# Two helices against a pentatricopeptide repeat protein

The target was a pentatricopeptide repeat-containing protein from Acer, the maples.

Target sequence: MQEKYNIAPKLQHYDDLIDLLARAGNLVDALKVIQHMPIEADVLAWKAILSASAKLGNVVIGEKAALRAIELNPNDFSSYVMLSNIYAKAGKWDDVA

Starting binder sequence: DEDEEDEEEEEELRRLLKSAIKAAIRLVVVMIRLRRKGDKEEARRRRRLLRRIVKTFLKFLKEHAHLFDDEDREEFEFVERLLEEIEEEDEDD

Predicted complex (target, then binder):
Amino acid sequence: MQEKYNIAPKLQHYDDLIDLLARAGNLVDALKVIQHMPIEADVLAWKAILSASAKLGNVVIGEKAALRAIELNPNDFSSYVMLSNIYAKAGKWDDVA
Amino acid sequence: DEDEEDEEEEEELRRLLKSAIKAAIRLVVVMIRLRRKGDKEEARRRRRLLRRIVKTFLKFLKEHAHLFDDEDREEFEFVERLLEEIEEEDEDD
């Protein structure tokens, strides 16, 4: 295991951290990592946030994550499905008035 | 047909497509609700964002149309029609 600092952490390391934070429900912290990381977040990072947002029903963060994931990979069914689940949980599309 | 794994992968893809078409319908319904809410700039911005997402999604789904069964085809055509109606109203503005 390379314990020394690297000139720049690899994208994989950021993906793992973001996934950990998102799974813990810490969506704001996951976004802060993306905002401060020295490289562009990839689709895996955004999908981790999207997946957690769908579970939590967080529309604001989920919409942003979905847009970013789709811009990076528009050929991924899961991003669209997770976005629809966010709206189902938060928006109550089948309002029972 | 030469590989059982290929058949299992195709069957899983078919299940994903069914779920994806239903998700597309849900997203278009949200777009309709956003217009009805009448809330100003935020609703319009979110509706515009969703429209780009849905258009991209339907294009991606259409690339897999050779895997649609009759129900999938009917539901997909329904979603396409709904989106066209929404877009016609937007273009009039």

No complex here was solved and no binding was measured; the structures and every change in binding were predicted.

## Helix 2 over the target's L67, F77 and Y87

The first variant was L49F/L50V/L61W, with all three mutations on helix 2 of the binder. In the starting design, L49 packed against the target's L67, L50 against Y87 and L61 against F77. The L49F/L50V/L61W variant was predicted to engage the target far less strongly than the current lead did. The model settled on no trustworthy placement, so there were no new contacts to read. Three neighboring hydrophobic shapes had changed at once, which may have spoiled the fit, but the blame can't be divided among them.

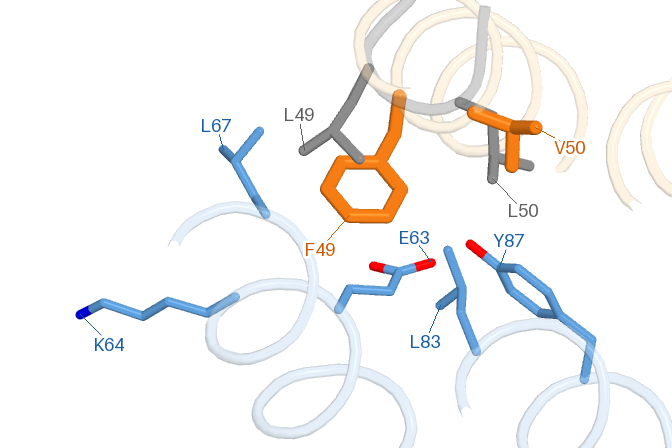
The L49F and L50V mutations near the target's E63, L67 and Y87, with the old side chains in gray, the new ones in orange and the target's residues in blue. Here and below, any dashes link polar atoms that lie close in one sampled model; the text counts only contacts that most of the models share.

Next came L50M/F57Y, made again from the starting design. L50 touched the target's Y87, and F57, one of the central residues of helix 2, lay against F77 and Y80. Benchmarked against the current lead, the L50M/F57Y variant was predicted to rank lower for binding. Both new side chains kept their predecessors' partners, while V30 and R33 on helix 1 lost the target's W93 and F60 lost D76. Tyrosine's hydroxyl may have been a poor guest in a hydrophobic spot, though the contacts alone don't settle it.

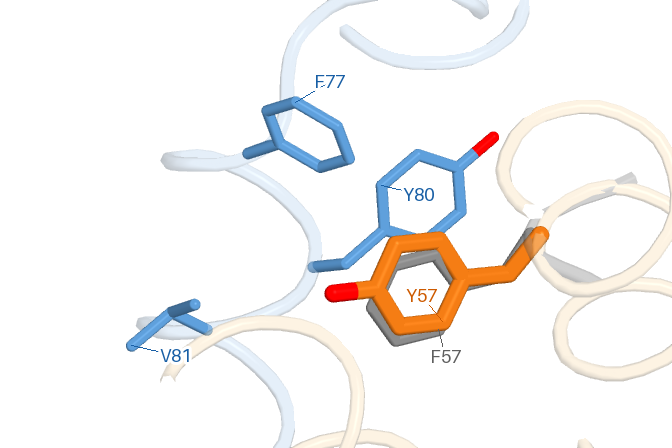
The F57Y mutation beside the target's F77, Y80 and V81.

## Both helices around the target's F77

The variant A20I/R26H/F60G touched both helices. A20 packed on the target's F77; R26 packed on S84 and hydrogen-bonded to N85; F60 on helix 2 covered N75, D76 and F77. In our computational screen, A20I/R26H/F60G was predicted to weaken binding by a large margin. No reliable pose emerged. Glycine has no side chain to cover F77, a likely cost, but the other two mutations may have mattered just as much.

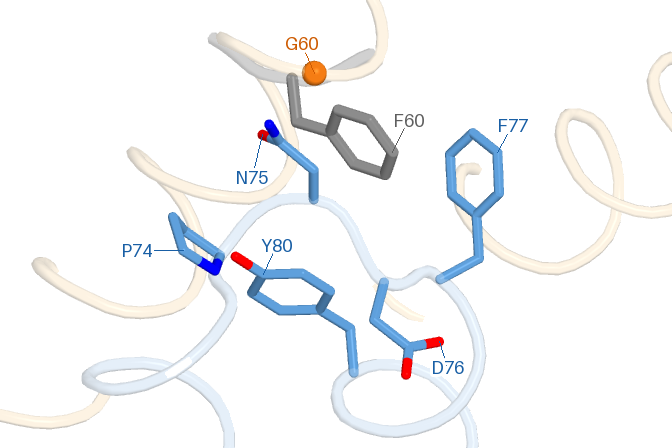
The F60G mutation near the target's N75, D76 and F77, with the variant laid onto the earlier design's pose.

Then came L50Y/T56I, still from the starting design. L50 sat on the target's Y87, and T56, further along helix 2, rested on P74. The L50Y/T56I variant was predicted to engage the target much less strongly than the current lead did. Again the model gave no placement worth reading. The larger aromatic ring at position 50 may have been hard to fit, but with T56I alongside, that remained a guess.

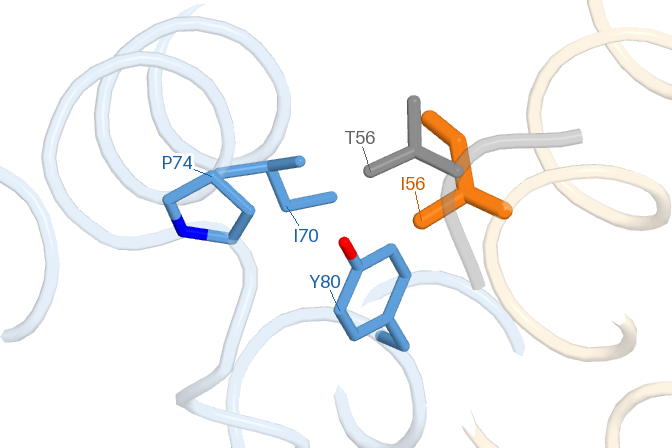
The T56I mutation near the target's I70, P74 and Y80.

L50I/F57L changed the same two positions as the second variant. L50 still faced the target's Y87, and F57 still faced F77 and Y80. Benchmarked against the current lead, the L50I/F57L variant was predicted to rank far higher for binding, and it became the new lead. I50 and L57 kept the old partners. Elsewhere, L16 gained F77, R46 gained Y87 and L49 gained the target's E63. The contacts to W93 and D76 vanished, just as they had with L50M/F57Y, so their loss couldn't by itself explain the weaker result there. Compact, purely hydrophobic side chains probably suited this surface, but the two mutations were never separated.

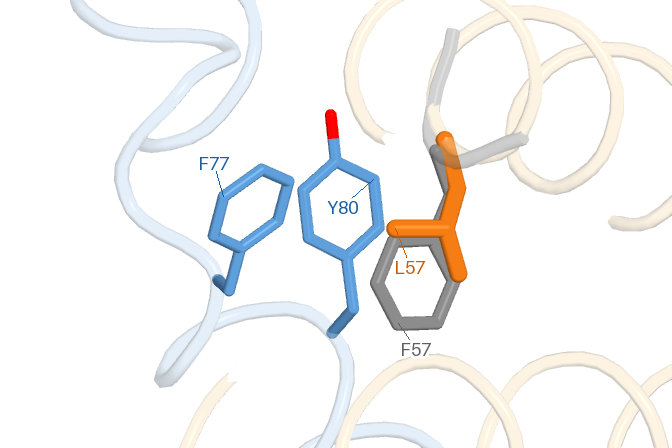
The F57L mutation against the target's F77 and Y80.

## The charged edge at the target's E63

From that lead came L17K/R46Q. L17, on helix 1, packed on the target's F77. R46, on helix 2, lay against E63 and Y87 and formed a salt bridge with E63. In our computational screen, L17K/R46Q was predicted to weaken binding severely. K17 only grazed F77, Q46 made slight contact with V59, E63 and Y87, and F60 lost F77. The likely reason was twofold: a charge had replaced a hydrophobic side chain beside an aromatic ring, and neutral glutamine couldn't form the salt bridge. The variant didn't show which cost more.

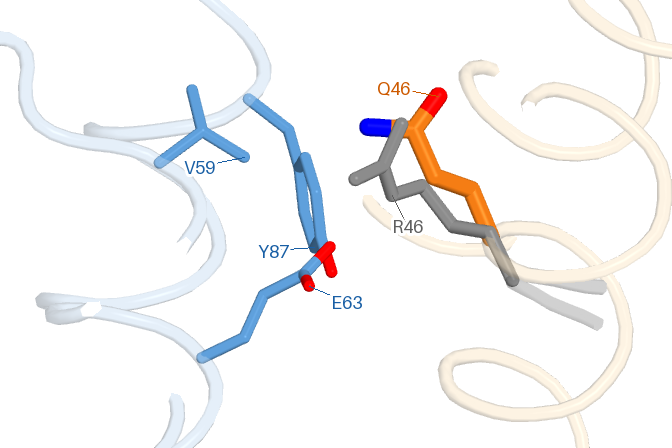
The R46Q mutation near the target's V59, E63 and Y87.

The variant A20M/E63R paired a helix 1 position with one on helix 2. A20 packed on the target's F77, while the binder's own E63 made only a slight contact with N75. The A20M/E63R variant was predicted to engage the target far less strongly than the current lead did. No dependable pose came back. Methionine is much larger than alanine, so crowding near F77 was plausible, but the charge reversal at position 63 was an equally open suspect.

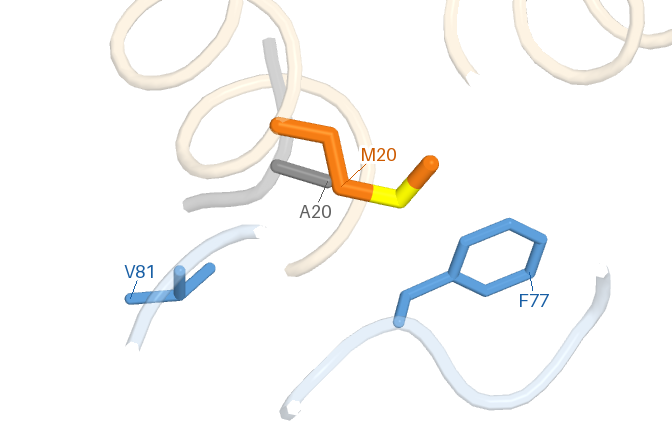
The A20M mutation near the target's F77 and V81.

## The loop at the target's P74 and N75

L49H/L57K/F60W changed three helix 2 positions. L49 packed on the target's E63 and L67, L57 on F77 and Y80, and F60 on P74, N75 and F77. Benchmarked against the current lead, the L49H/L57K/F60W variant was predicted to rank far lower for binding. Its pose couldn't be trusted. Lysine's charge was probably unwelcome between two aromatic residues, though the variant didn't isolate it from the other changes.

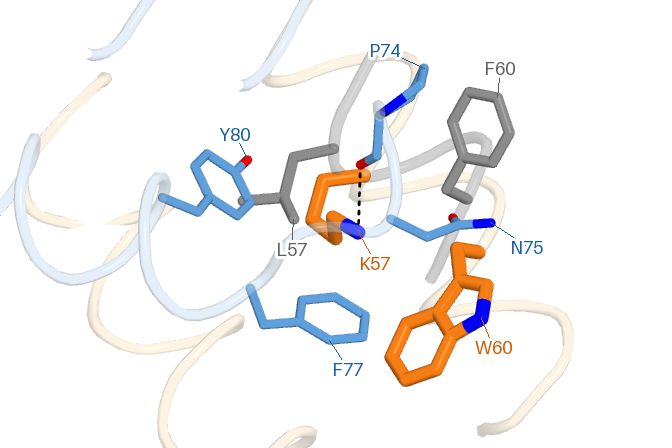
The L57K and F60W mutations near the target's P74, N75, F77 and Y80.

F60W returned in A23L/L49D/F60W. A23 on helix 1 packed on the target's V81, with L49 and F60 placed as before. In our computational screen, A23L/L49D/F60W was predicted to weaken binding. The whole binder shifted. L23 now met Y80 and S84, D49 kept only L67, and W60 kept only F77. L17 lost F77, and R46 no longer packed on E63. An acidic D49 near the target's acidic E63 was a likely source of repulsion, but the bulkier L23 and W60 could also have driven the shift.

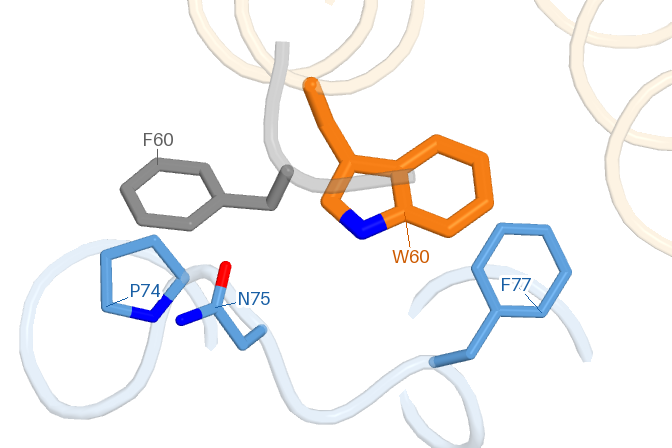
The F60W mutation near the target's P74, N75 and F77.

D1S/F60V/E80Q came next. D1, in the loop at the start of the chain, and E80, on helix 3, had no steady contact with the target; F60 covered P74, N75 and F77. The D1S/F60V/E80Q variant was predicted to engage the target more strongly than the current lead did, and it became the new lead. V60 held all three of the old partners, although H64 let go of F77. A large aromatic ring was probably not needed at position 60. Still, the two distant mutations came along, so the gain couldn't be credited to V60 alone.

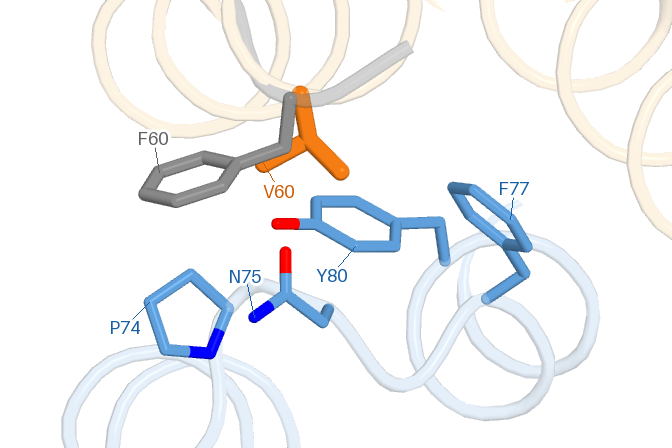
The F60V mutation near the target's P74, N75, F77 and Y80.

## The hydrophobic patch at the target's L67, I70 and L83

In I53V/I86V, I53 on helix 2 packed on the target's I70, Y80 and L83, while I86 on helix 3 had no steady contact. Benchmarked against the current lead, the I53V/I86V variant was predicted to rank about equally for binding, so the lead stayed put. V53 kept all three partners, though L49 lost L67. Valine is only slightly smaller than isoleucine and just as hydrophobic, which probably made the exchange tolerable.

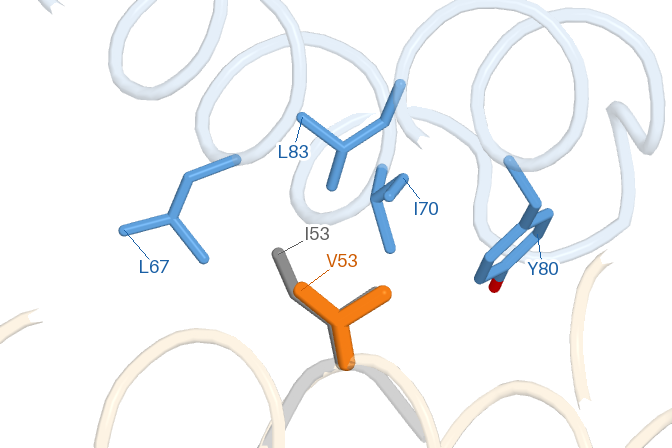
The I53V mutation near the target's L67, I70, Y80 and L83.

I53V appeared again in L49M/I53V. L49 packed on the target's E63 and L67, and I53 sat where it had before. In our computational screen, L49M/I53V was predicted to leave binding about unchanged, and the lead was kept. M49 held both partners, V53 lost L83, and R45 dropped its salt bridge with E63. Methionine, also hydrophobic, seemed an adequate stand-in for leucine here.

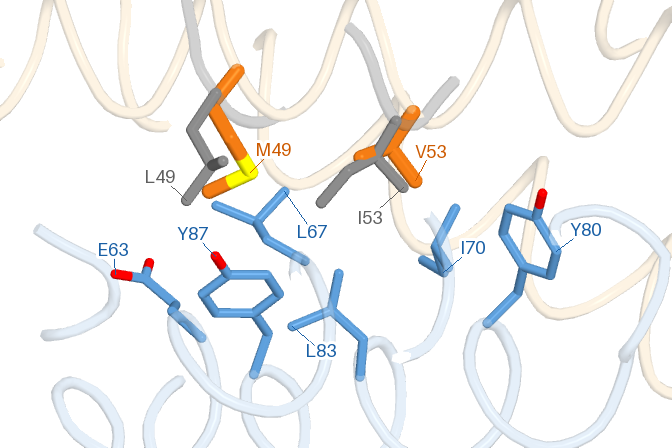
The L49M and I53V mutations near the target's E63, L67, I70, Y80 and L83.

The variant T56H/E63P changed two lighter contacts on helix 2. T56 brushed the target's I70, P74 and Y80, and the binder's E63 brushed N75. The T56H/E63P variant was predicted to engage the target less strongly than the current lead did. H56 retained only a faint touch on Y80, and P63 had no steady contact. Proline tends to disrupt helices, so P63 may have disturbed helix 2, but the change at position 56 couldn't be ruled out.

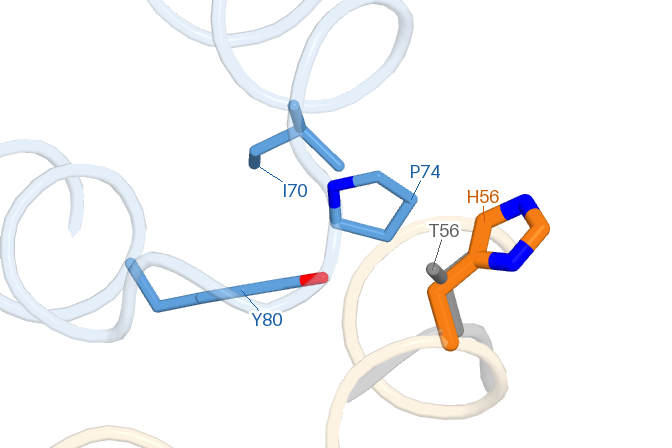
The T56H mutation near the target's I70, P74 and Y80.

## Helix 1 along the target's V81, S84 and Y87

A23P/L57M spanned both helices. A23 packed on the target's V81, and L57 on F77 and Y80. Benchmarked against the current lead, the A23P/L57M variant was predicted to rank far lower for binding. P23 still met V81, but M57 kept only Y80, V60 lost N75, and R45 lost its salt bridge with E63. A proline within helix 1 was the likelier culprit, since it interrupts the helix's own hydrogen bonding, though M57 may have contributed.

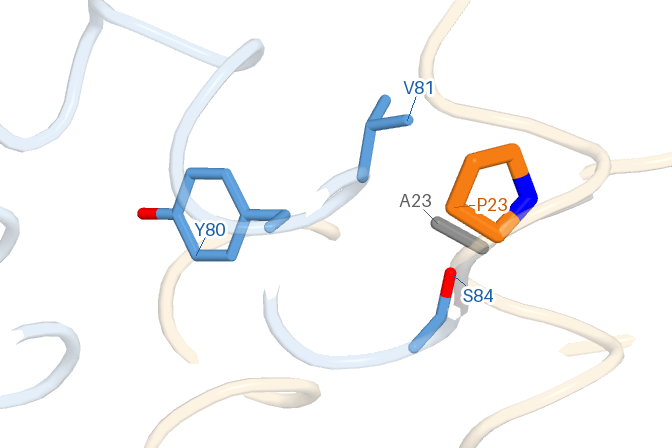
The A23P mutation near the target's Y80, V81 and S84.

In S19D/V60M, S19 on helix 1 only skimmed the target's V81, while V60 packed on P74, N75 and F77. In our computational screen, S19D/V60M was predicted to leave binding about unchanged, so the lead was kept. D19 still skimmed V81, and M60 held all three partners. L16 gained S78 and H64 regained F77, without any clear overall benefit. Position 60 apparently accepted a flexible hydrophobic side chain as well as a compact one.

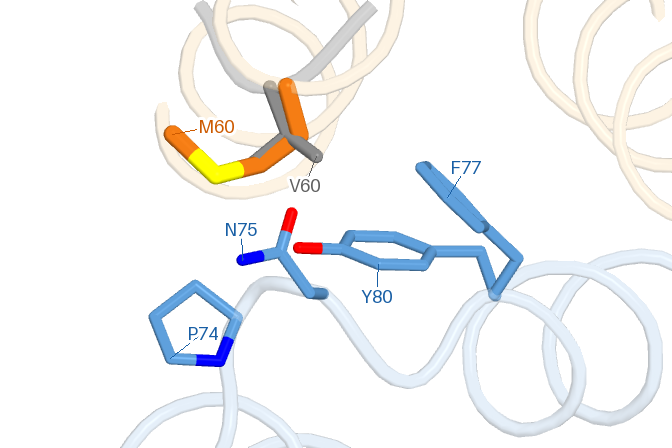
The V60M mutation near the target's P74, N75, F77 and Y80.

R26N/V30A/R48A removed two arginines and trimmed a valine. R26 packed on the target's S84 and hydrogen-bonded to N85, V30 packed on Y87, and R48 had no steady contact. The R26N/V30A/R48A variant was predicted to engage the target less strongly than the current lead did. The binder was placed differently, with N26 lightly touching H13 and Y14 and A30 touching nothing steadily. The shorter side chains at 26 and 30 probably gave up useful reach, but the mutations couldn't be told apart.

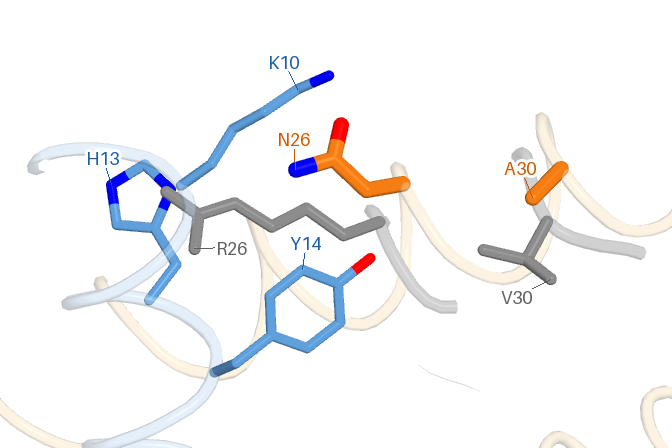
The R26N and V30A mutations near the target's K10, H13 and Y14, with the old binder laid onto the new pose.

## Back to the target's L67 and F77

L49M came back in L49M/H64Y/F78Y. L49 packed on the target's E63 and L67, H64 only brushed F77, and F78 on helix 3 had no steady contact. Benchmarked against the current lead, the L49M/H64Y/F78Y variant was predicted to rank about equally for binding, and the lead stayed. M49 kept E63 but lost L67, which I53 picked up, and Y64 packed properly on F77. That extra aromatic contact brought no visible gain; the contacts didn't say why.

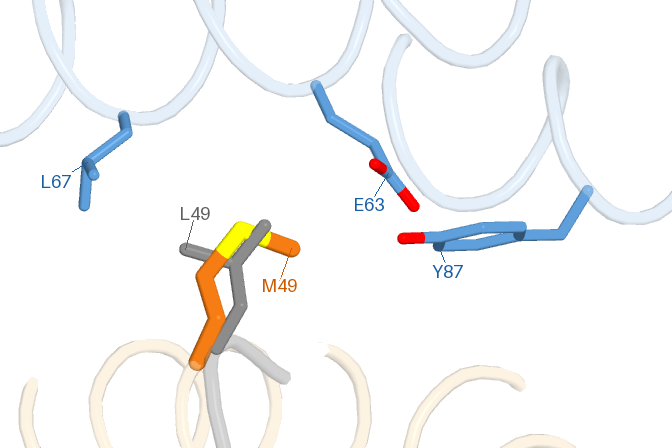
The L49M mutation near the target's E63, L67 and Y87.

In L13F/A20W, both mutations lay on helix 1. L13 lightly touched the target's F77, and A20 packed on it. In our computational screen, L13F/A20W was predicted to weaken binding severely. W20 did pack on F77, but L17 lost that residue and F13 touched nothing steadily. The large tryptophan probably crowded its neighbors, although L13F had changed as well.

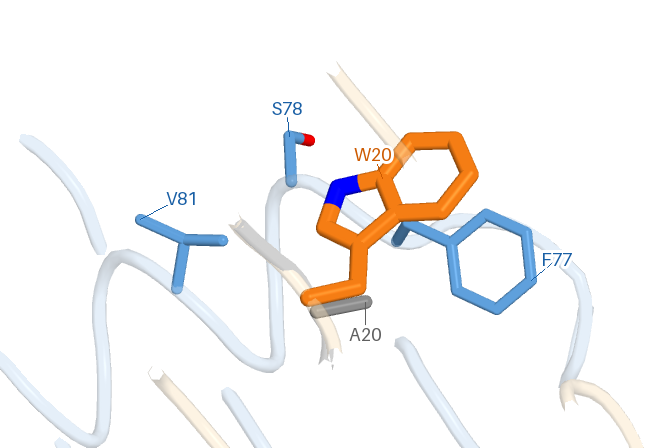
The A20W mutation near the target's F77, S78 and V81.

The overall best was therefore the D1S/F60V/E80Q variant, built on L50I/F57L and predicted to bind far more strongly than the starting design.

Final binder sequence: SEDEEDEEEEEELRRLLKSAIKAAIRLVVVMIRLRRKGDKEEARRRRRLIRRIVKTLLKVLKEHAHLFDDEDREEFEFVQRLLEEIEEEDEDD

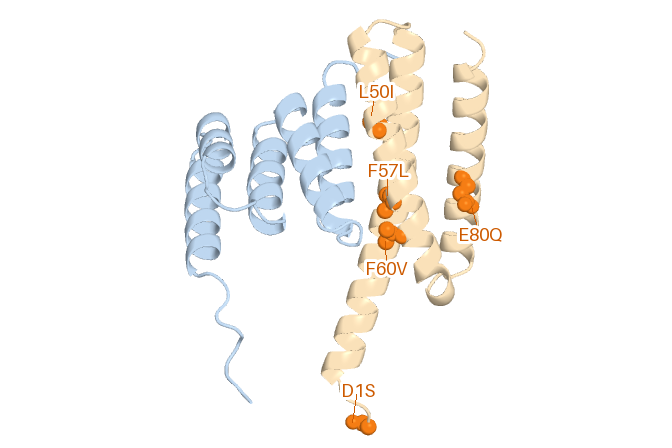
The whole final complex, with the target in pale blue, the binder in pale orange and the side chains that differ from the start as orange spheres.

## What this target wants from a binder

The predictions favored a hydrophobic face shared by two helices. On helix 1, L17 and A20 met the target's F77, A23 met V81, and L27 and V30 reached Y87. Position 20 seemed to want something small: isoleucine, methionine and tryptophan all appeared in variants that fell far behind, though never alone. At 23, leucine and proline also came with losses, so alanine remained the safer choice.

On helix 2, the predictions favored isoleucine at 50 and leucine at 57, against Y87 and the F77/Y80 pair. Position 60 took valine or methionine; glycine and tryptophan appeared only in weaker variants. Position 49 tolerated leucine or methionine, and 53 isoleucine or valine. Polar or charged replacements at 49 and 57 came only with losses.

Around this face, positive charge appeared to suit the target's acids. In the final model, R45 and R46 paired with E63, R52 with E71 and K37 with D94. Only R46 was itself mutated, and its loss came together with L17K, so its value is likely rather than proven. R26, beside S84 and N85, also looked worth keeping.

The things to avoid, on these predictions, were charge against F77, bulk at position 20 and proline within either helix. Counting contacts was not enough: some variants kept theirs and still slipped, while others gained a few and stood still.